The binder covers a patch of a bacterial DUF3795 domain-containing protein where a loop bearing aspartates, a phenylalanine and a proline lies beside helices with both hydrophobic and charged side chains.

Target sequence: MSNELIAYCGLYCGACSFKVGFEENNMEHIISMPSIYDNFKNTPPEFCPGCRLENQCGDCDIRTCARDKKIEYCSLCDDFPCVKLMNFTSDGKPHHAKSIENLILLKDIGEEKWLEVQQEKWKCKCNTKYSWYMTKCVNCKE

The starting design is an 81-residue minibinder that meets this surface mainly through helices 3 and 4.

Starting sequence: SDEIVAELQRRADESTDEPDEIVAKALRRLERRVSVREQLIAFTRFLGPFIAENGPPSERQLEMVAELRARYRADEARRRQ

The predicted pose of the binder on its target:
Amino acid sequence: MSNELIAYCGLYCGACSFKVGFEENNMEHIISMPSIYDNFKNTPPEFCPGCRLENQCGDCDIRTCARDKKIEYCSLCDDFPCVKLMNFTSDGKPHHAKSIENLILLKDIGEEKWLEVQQEKWKCKCNTKYSWYMTKCVNCKE
Amino acid sequence: SDEIVAELQRRADESTDEPDEIVAKALRRLERRVSVREQLIAFTRFLGPFIAENGPPSERQLEMVAELRARYRADEARRRQ
Repeated sequence: MSNELIAYCGLYCGACSFKVGFEENNMEHIISMPSIYDNFKNTPPEFCPGCRLENQCGDCDIRTCARDKKIEYCSLCDDFPCVKLMNFTSDGKPHHAKSIENLILLKDIGEEKWLEVQQEKWKCKCNTKYSWYMTKCVNCKE
Repeated sequence: SDEIVAELQRRADESTDEPDEIVAKALRRLERRVSVREQLIAFTRFLGPFIAENGPPSERQLEMVAELRARYRADEARRRQ
């Protein structure tokens, strides 16, 4: 169960609004997104159970590669960091830019400690979960 | 670490050197300032946007990544003993 929050590419799924929606079974996090994401509010998105399940949103070359190599995450790969990951970190999405750093930390400190670090990073001062897609906390509005 | 990456990006933007020399200088600056672990993090974070702007990595740039990877793995092995 803890692995469901750890993507093969080193993203922390606990900071994903679609995963939060899956876990809480509600749209509160999606509805609170900035207006540039309003299309999700009008066309309900499928929630994401996590990167490791077969029917999550979209195809992912990194997930396919890691599964084919039978590794739990990309920092365990002999070719880490590879061009596939470097392309991922440079695709213009801020949370993707941290992927390689996250993976190095994950290997160094293990899953349990890593989850603690990520949870604290993506938690607002008011203890509400914060996400990659938000510029403000849903509770504090800051 | 974010400050170091931003400094490397700024220096690259200001440079008139050839792309491979820009990347090599970025790596040498890291080698003087931070651990191998931090070099791998910062260098790959520098190289990602550089590749996006300048095209796929050259053979020399890939060799620099491979050498740094090897140094990181050697350092990792020493820490586990």

All structures here are computed, and each change in binding reflects how a prediction model rates the interface, not a measurement. Every variant is made from, and compared with, the best binder so far, called the parent.

Problem: In binder helix 4, Arg69 lies against target Asp79 and Phe80, while Glu76 pairs with target Lys107 but sits near the like-charged Asp108. What do R69A and E76Q do together?

Solution: The modelled interaction gets much stronger, and this variant becomes the parent. The binder shifts, Ala69 rests on target Pro81, and Gln76 has no steady partner. Binder Leu40 and Tyr72 gain target Ile100 and Phe80, respectively. A closer fit or less repulsion could contribute, but this variant cannot separate the replacements.

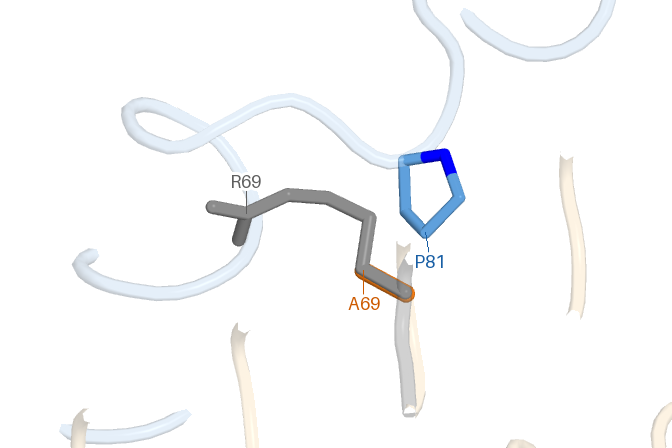
R69A beside target Pro81, with the old side chain gray, the new one orange and the target blue. These views use one predicted model apiece and draw its polar contacts as dashes; only those that persist from model to model count as bonds in the text.

Problem: Binder Arg73 contacts target Asp79 and Phe80 and hydrogen-bonds to the Pro81 backbone. What follows from reversing its charge with R73E?

Solution: Binding is predicted to suffer greatly. Glu73 pairs with target Lys107 in a shifted pose. Glutamate cannot donate arginine's hydrogen bond and probably suits the acidic loop poorly.

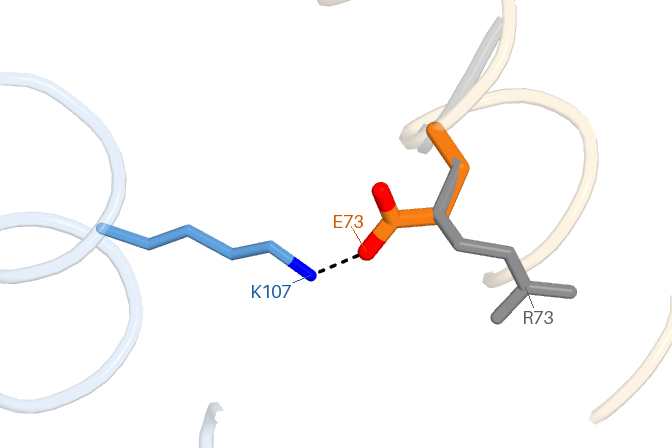
R73E with target Lys107.

Problem: Ile41 in binder helix 3 touches target Glu101 and Ile104, while binder Arg73 holds the loop. How do I41Y and R73L fare?

Solution: The modelled interaction gets much weaker, and the binder cannot be placed reliably. Tyrosine may crowd the interface and leucine lacks a side-chain hydrogen-bond donor, but neither can be singled out.

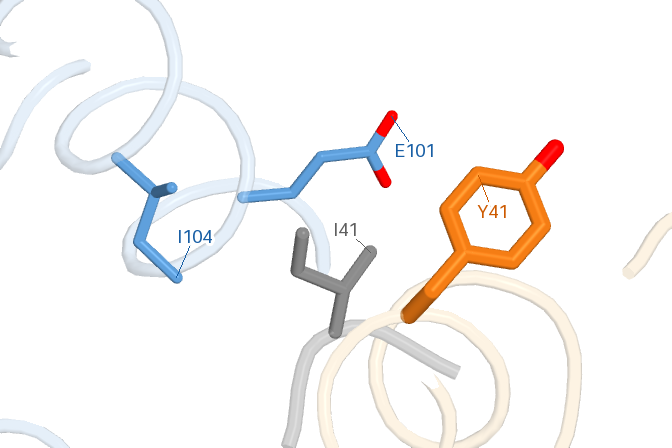
I41Y with target Glu101 and Ile104.

Problem: Binder Gln76 has no lasting contact with the target. What happens when Q76E restores the glutamate?

Solution: Predicted binding is essentially unchanged, so the parent keeps Gln76. Glu76 finds no steady partner either, although binder Arg73 adds a hydrogen bond to the target Asp79 backbone.

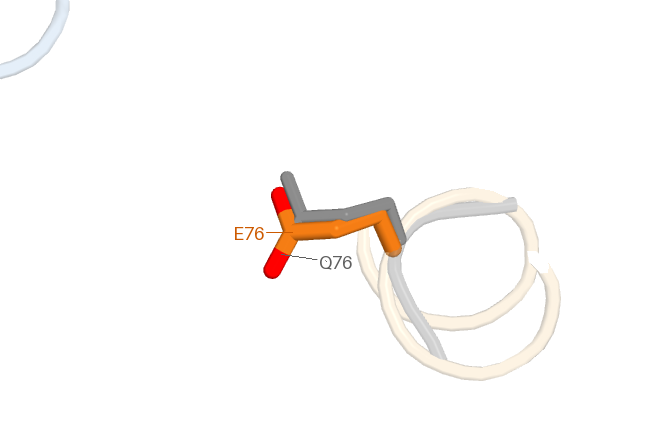
Q76E, with no target residue near enough to draw.

Problem: Binder Ala69 sits on target Pro81, and binder Tyr72 meets target Phe80, Pro81 and Ile104. What comes of A69V with Y72F?

Solution: The pair is predicted to impair binding severely. Val69 adds target Met86, but Phe72 lacks the Ile104 contact and binder Arg73 loses its hydrogen bond to Pro81. The extra bulk, the missing hydroxyl or both may be responsible.

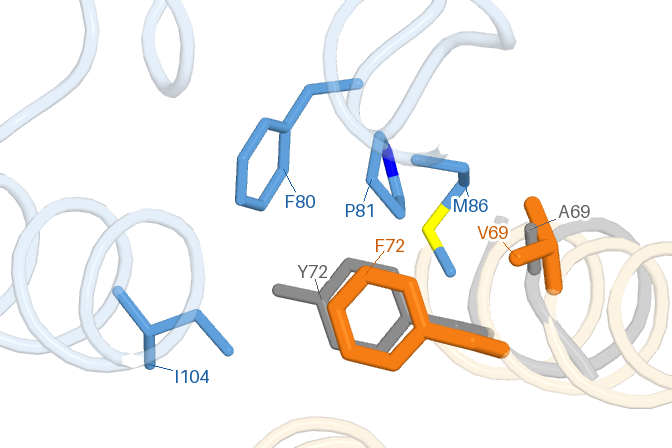
A69V and Y72F with target Phe80, Pro81, Met86 and Ile104.

Problem: What if A69E alone replaces the binder's methyl group on target Pro81 with an acidic side chain?

Solution: The modelled interaction weakens sharply. Glu69 still touches Pro81, but the binder moves, and its helix 3 loses contacts with target Ser90, Gly92 and Ile100 while making others. A longer, negative side chain probably fits badly beside the acidic loop.

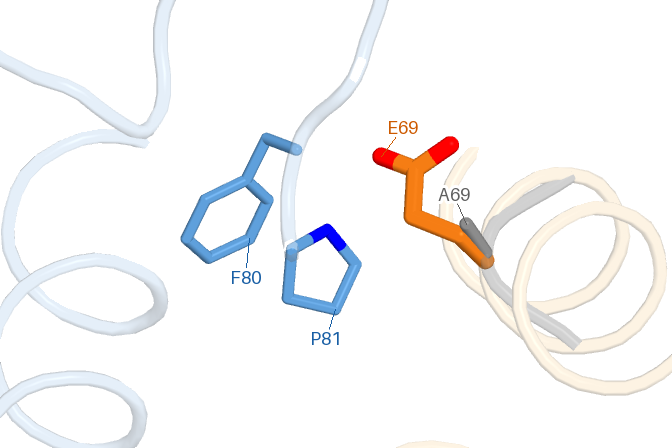
A69E with target Phe80 and Pro81.

Problem: Pro49 in binder helix 3 only grazes target Ala97. How does P49F affect the design?

Solution: It is predicted to improve binding and is carried forward. Phe49 merely brushes target Lys98, while binder Ala69 gains target Met86 and binder Ala52 leaves target Gly92. With so little direct contact, the benefit may come from removing a proline, which disrupts helical hydrogen bonding.

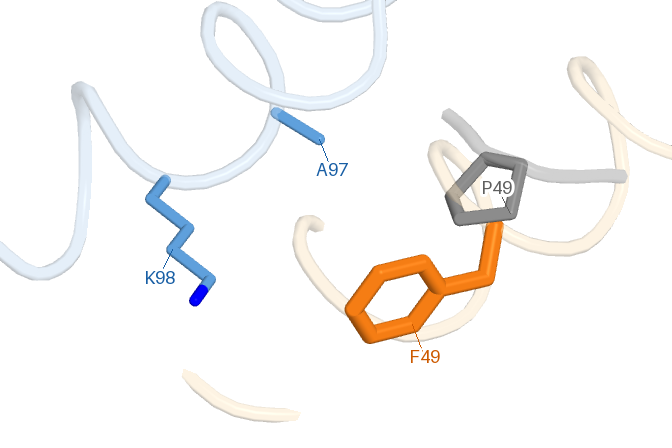
P49F with target Ala97 and Lys98.

Problem: Binder Gln76 still lacks a steady target partner. What does Q76E do with Phe49 in place?

Solution: This time the modelled interaction gets weaker. Glu76 makes no lasting contact, and binder Ala69 loses target Met86. The contacts do not explain why the same replacement was neutral earlier.

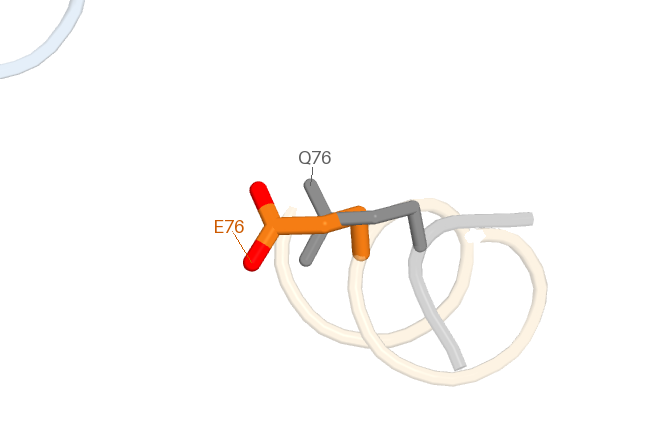
Q76E, with no target residue close enough to show.

Problem: In binder helix 3, Leu40 nestles against target Pro81 and Ile100, and Ile51 against target Ser90. What do L40F and I51A bring?

Solution: Predicted binding falls steeply. Phe40 adds target Phe80 and Ile104, and Ala51 keeps Ser90, but binder Tyr72 loses Phe80 and Pro81. The new ring may compete with Tyr72 for the loop, though I51A could also contribute.

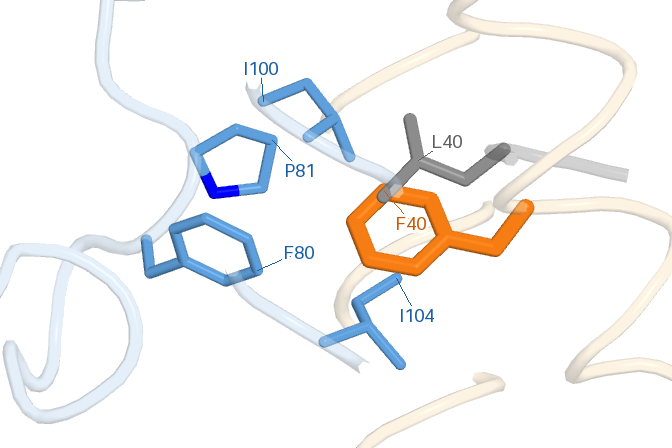
L40F with target Phe80, Pro81, Ile100 and Ile104.

Problem: Binder Leu40 bridges target Pro81 and Ile100. How does the unbranched side chain of L40M compare?

Solution: The modelled interaction becomes far weaker. Met40 keeps only Pro81, while binder Tyr72 loses that proline and binder Arg73 loses target Asp79. Leucine's shape seems to matter beyond its hydrophobicity.

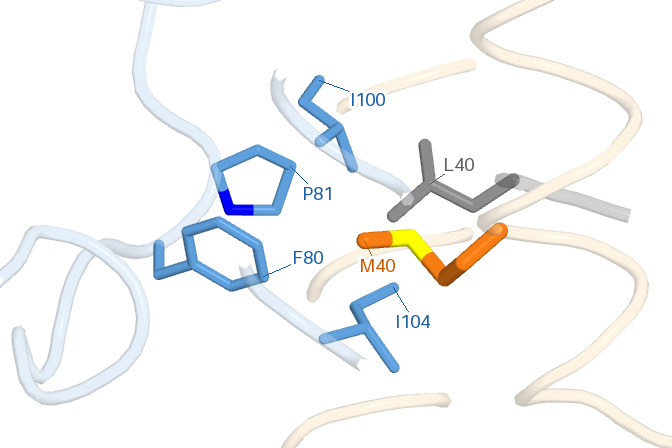
L40M with target Phe80, Pro81, Ile100 and Ile104.

Problem: Val36 in binder helix 3 makes no consistent target contact. What is the effect of V36I?

Solution: The modelled interaction gets stronger, and Ile36 joins the parent. It has no steady target partner either, so the contacts leave the gain unexplained. Isoleucine's greater helix propensity is one possible reason.

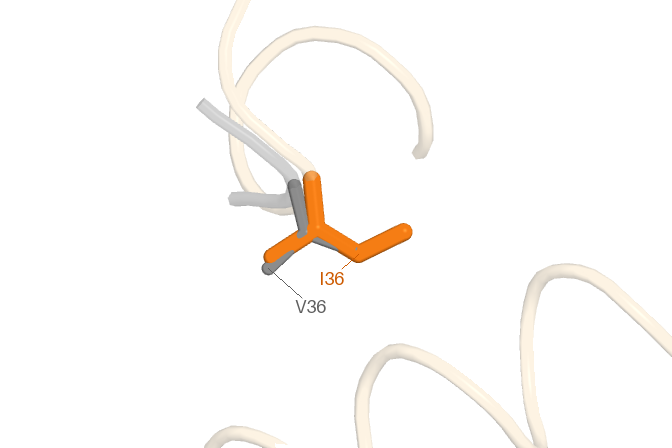
V36I, with no target residue within drawing range.

Problem: Binder Gly48 lightly touches target Thr89 and Ala97. What happens when G48I adds a side chain?

Solution: The replacement is predicted to impair binding greatly. Ile48 presses on both residues, but binder Arg45 loses its contact with target Lys98 and its salt bridge to target Glu101. The bulk probably keeps helix 3 from settling as before.

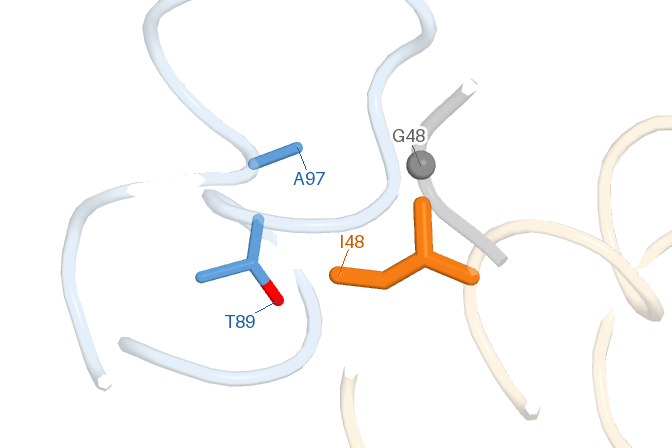
G48I with target Thr89 and Ala97.

Problem: Binder Ala69 now contacts target Pro81 and Met86. What does A69R, a return to the starting residue, do?

Solution: The modelled interaction weakens. The binder shifts, and Arg69 trades those contacts for hydrogen bonds to the backbone of target Asp78 and Asp79. This isolates a benefit of alanine, probably a snug fit against the hydrophobic patch.

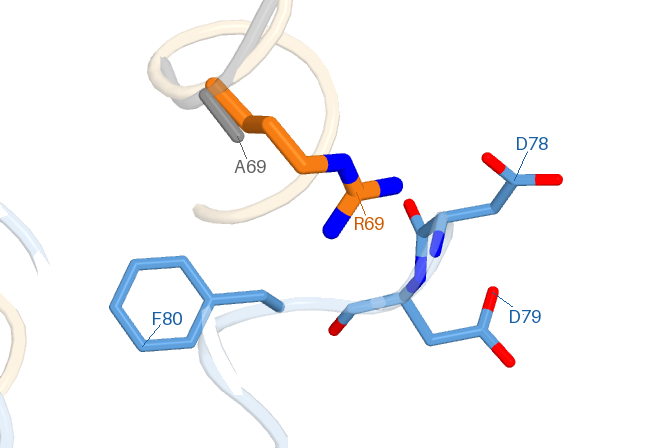
A69R with target Asp78, Asp79 and Phe80.

Problem: Binder Arg73 reaches target Asp79, Phe80 and the Pro81 backbone. How does the shorter, neutral side chain of R73N fare?

Solution: Predicted binding is much weaker. Asn73 only skims target Lys107. Asparagine can donate hydrogen bonds, so the loop likely also calls for arginine's length, its charge or both.

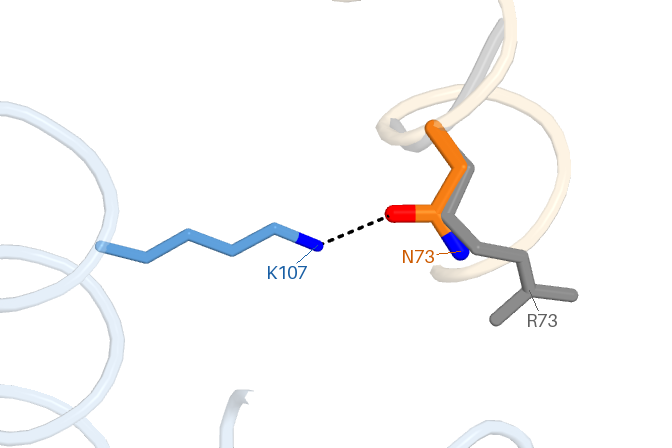
R73N with target Lys107.

Problem: Arg37 in binder helix 3 forms a salt bridge with target Asp108. What results from R37Y?

Solution: A large loss of binding is predicted. Tyr37 lies on target Ile104, the pose changes, and binder Ile41 loses that residue. The salt bridge may help position the helix, or the ring may displace its neighbor.

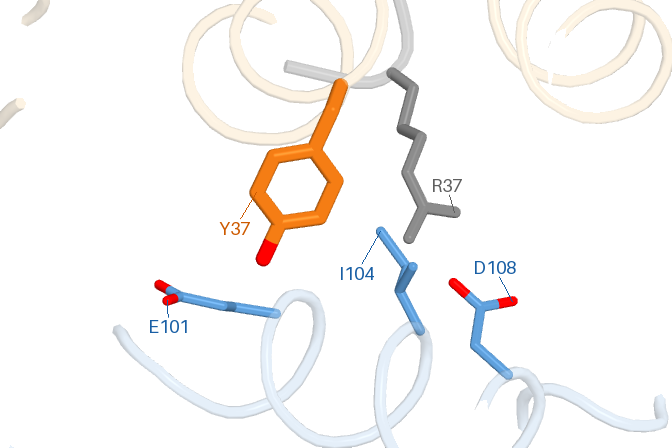
R37Y with target Glu101, Ile104 and Asp108.

Problem: Leu62 in binder helix 4 just reaches target Ser90. What does L62Y change?

Solution: The modelled interaction gets far weaker. Tyr62 brushes target Asn87 and Ser90, and binder Ala69 loses target Met86. These small changes hardly account for so large a drop.

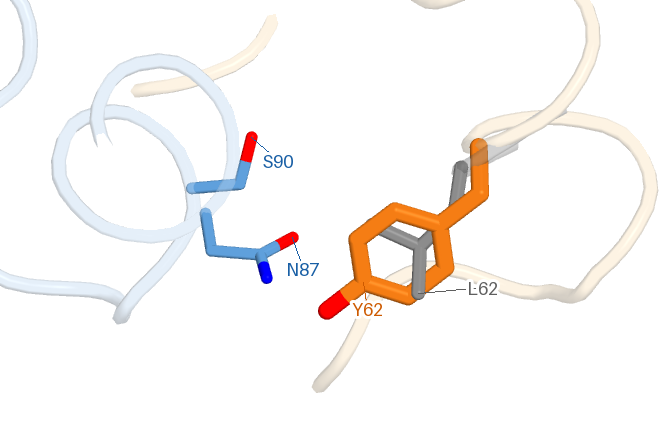
L62Y with target Asn87 and Ser90.

Problem: Binder Ala52 rests against target Pro94. How does the larger side chain of A52Y perform?

Solution: Predicted binding stays about level, and the parent retains alanine. Tyr52 keeps Pro94, while binder Ala69 loses target Pro81. There appears to be room for a ring here, but no net reward.

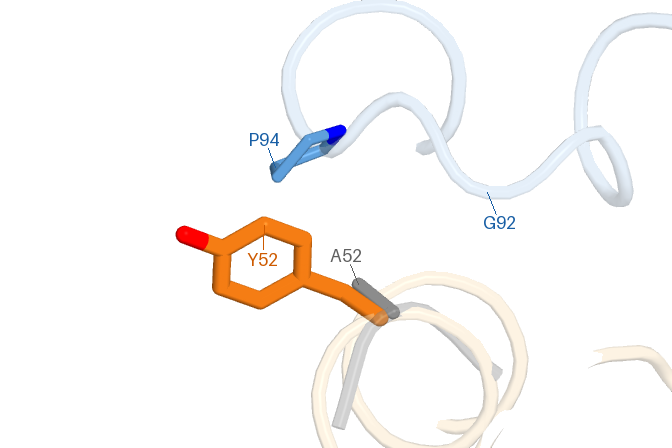
A52Y with target Gly92 and Pro94.

Problem: Near the binder's C-terminus, Arg80 makes glancing contact with target Asp78. What follows from R80D?

Solution: It is predicted to impair binding heavily. Asp80 has no steady target contact, and binder Arg45 loses target Lys98. Repulsion from the acidic loop is plausible, though the contacts do not establish it.

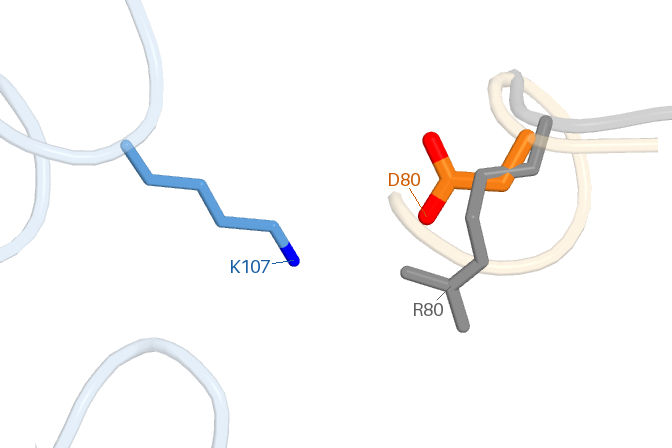
R80D with target Lys107.

The best design carries V36I, P49F, R69A and E76Q. Its interface is confidently modelled, and its predicted binding is far stronger than that of the starting design.

Final sequence: SDEIVAELQRRADESTDEPDEIVAKALRRLERRVSIREQLIAFTRFLGFFIAENGPPSERQLEMVAELAARYRADQARRRQ

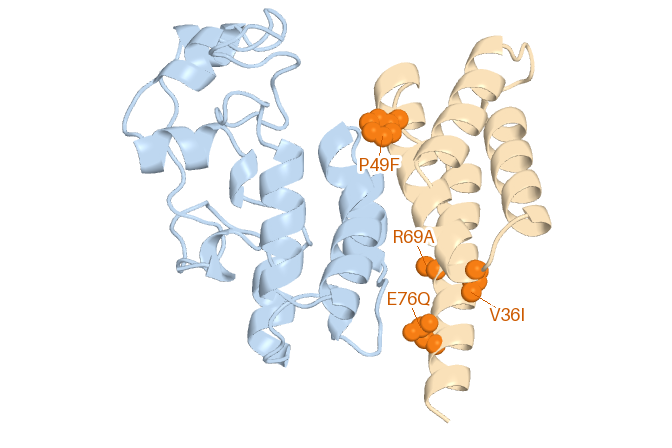
The final complex, with the target pale blue, the binder pale orange and side chains changed from the start as orange spheres.

The predictions favor a closely fitted hydrophobic center around target Pro81. Binder Leu40 links it to target Ile100, a small Ala69 links it to target Met86, and Tyr72, never replaced alone, also covers target Phe80. Long, positive binder side chains surround this center: Arg73 on the target's acidic loop, Arg37 at target Asp108, and the untested Arg45 at target Glu101. Binder Ile41 covers target Ile104, and binder Ile51 meets target Ser90.

Elsewhere on the binder, the predictions favor Ile36, a tiny Gly48, and Phe49, which lies on target Pro94 in the final model. Position 52 accepts alanine or tyrosine, and glutamine at 76 matches or beats glutamate. They disfavor acidic side chains at binder positions 69, 73 and 80, added bulk at 48 and 69, methionine at 40, and tyrosine at 37 or 62.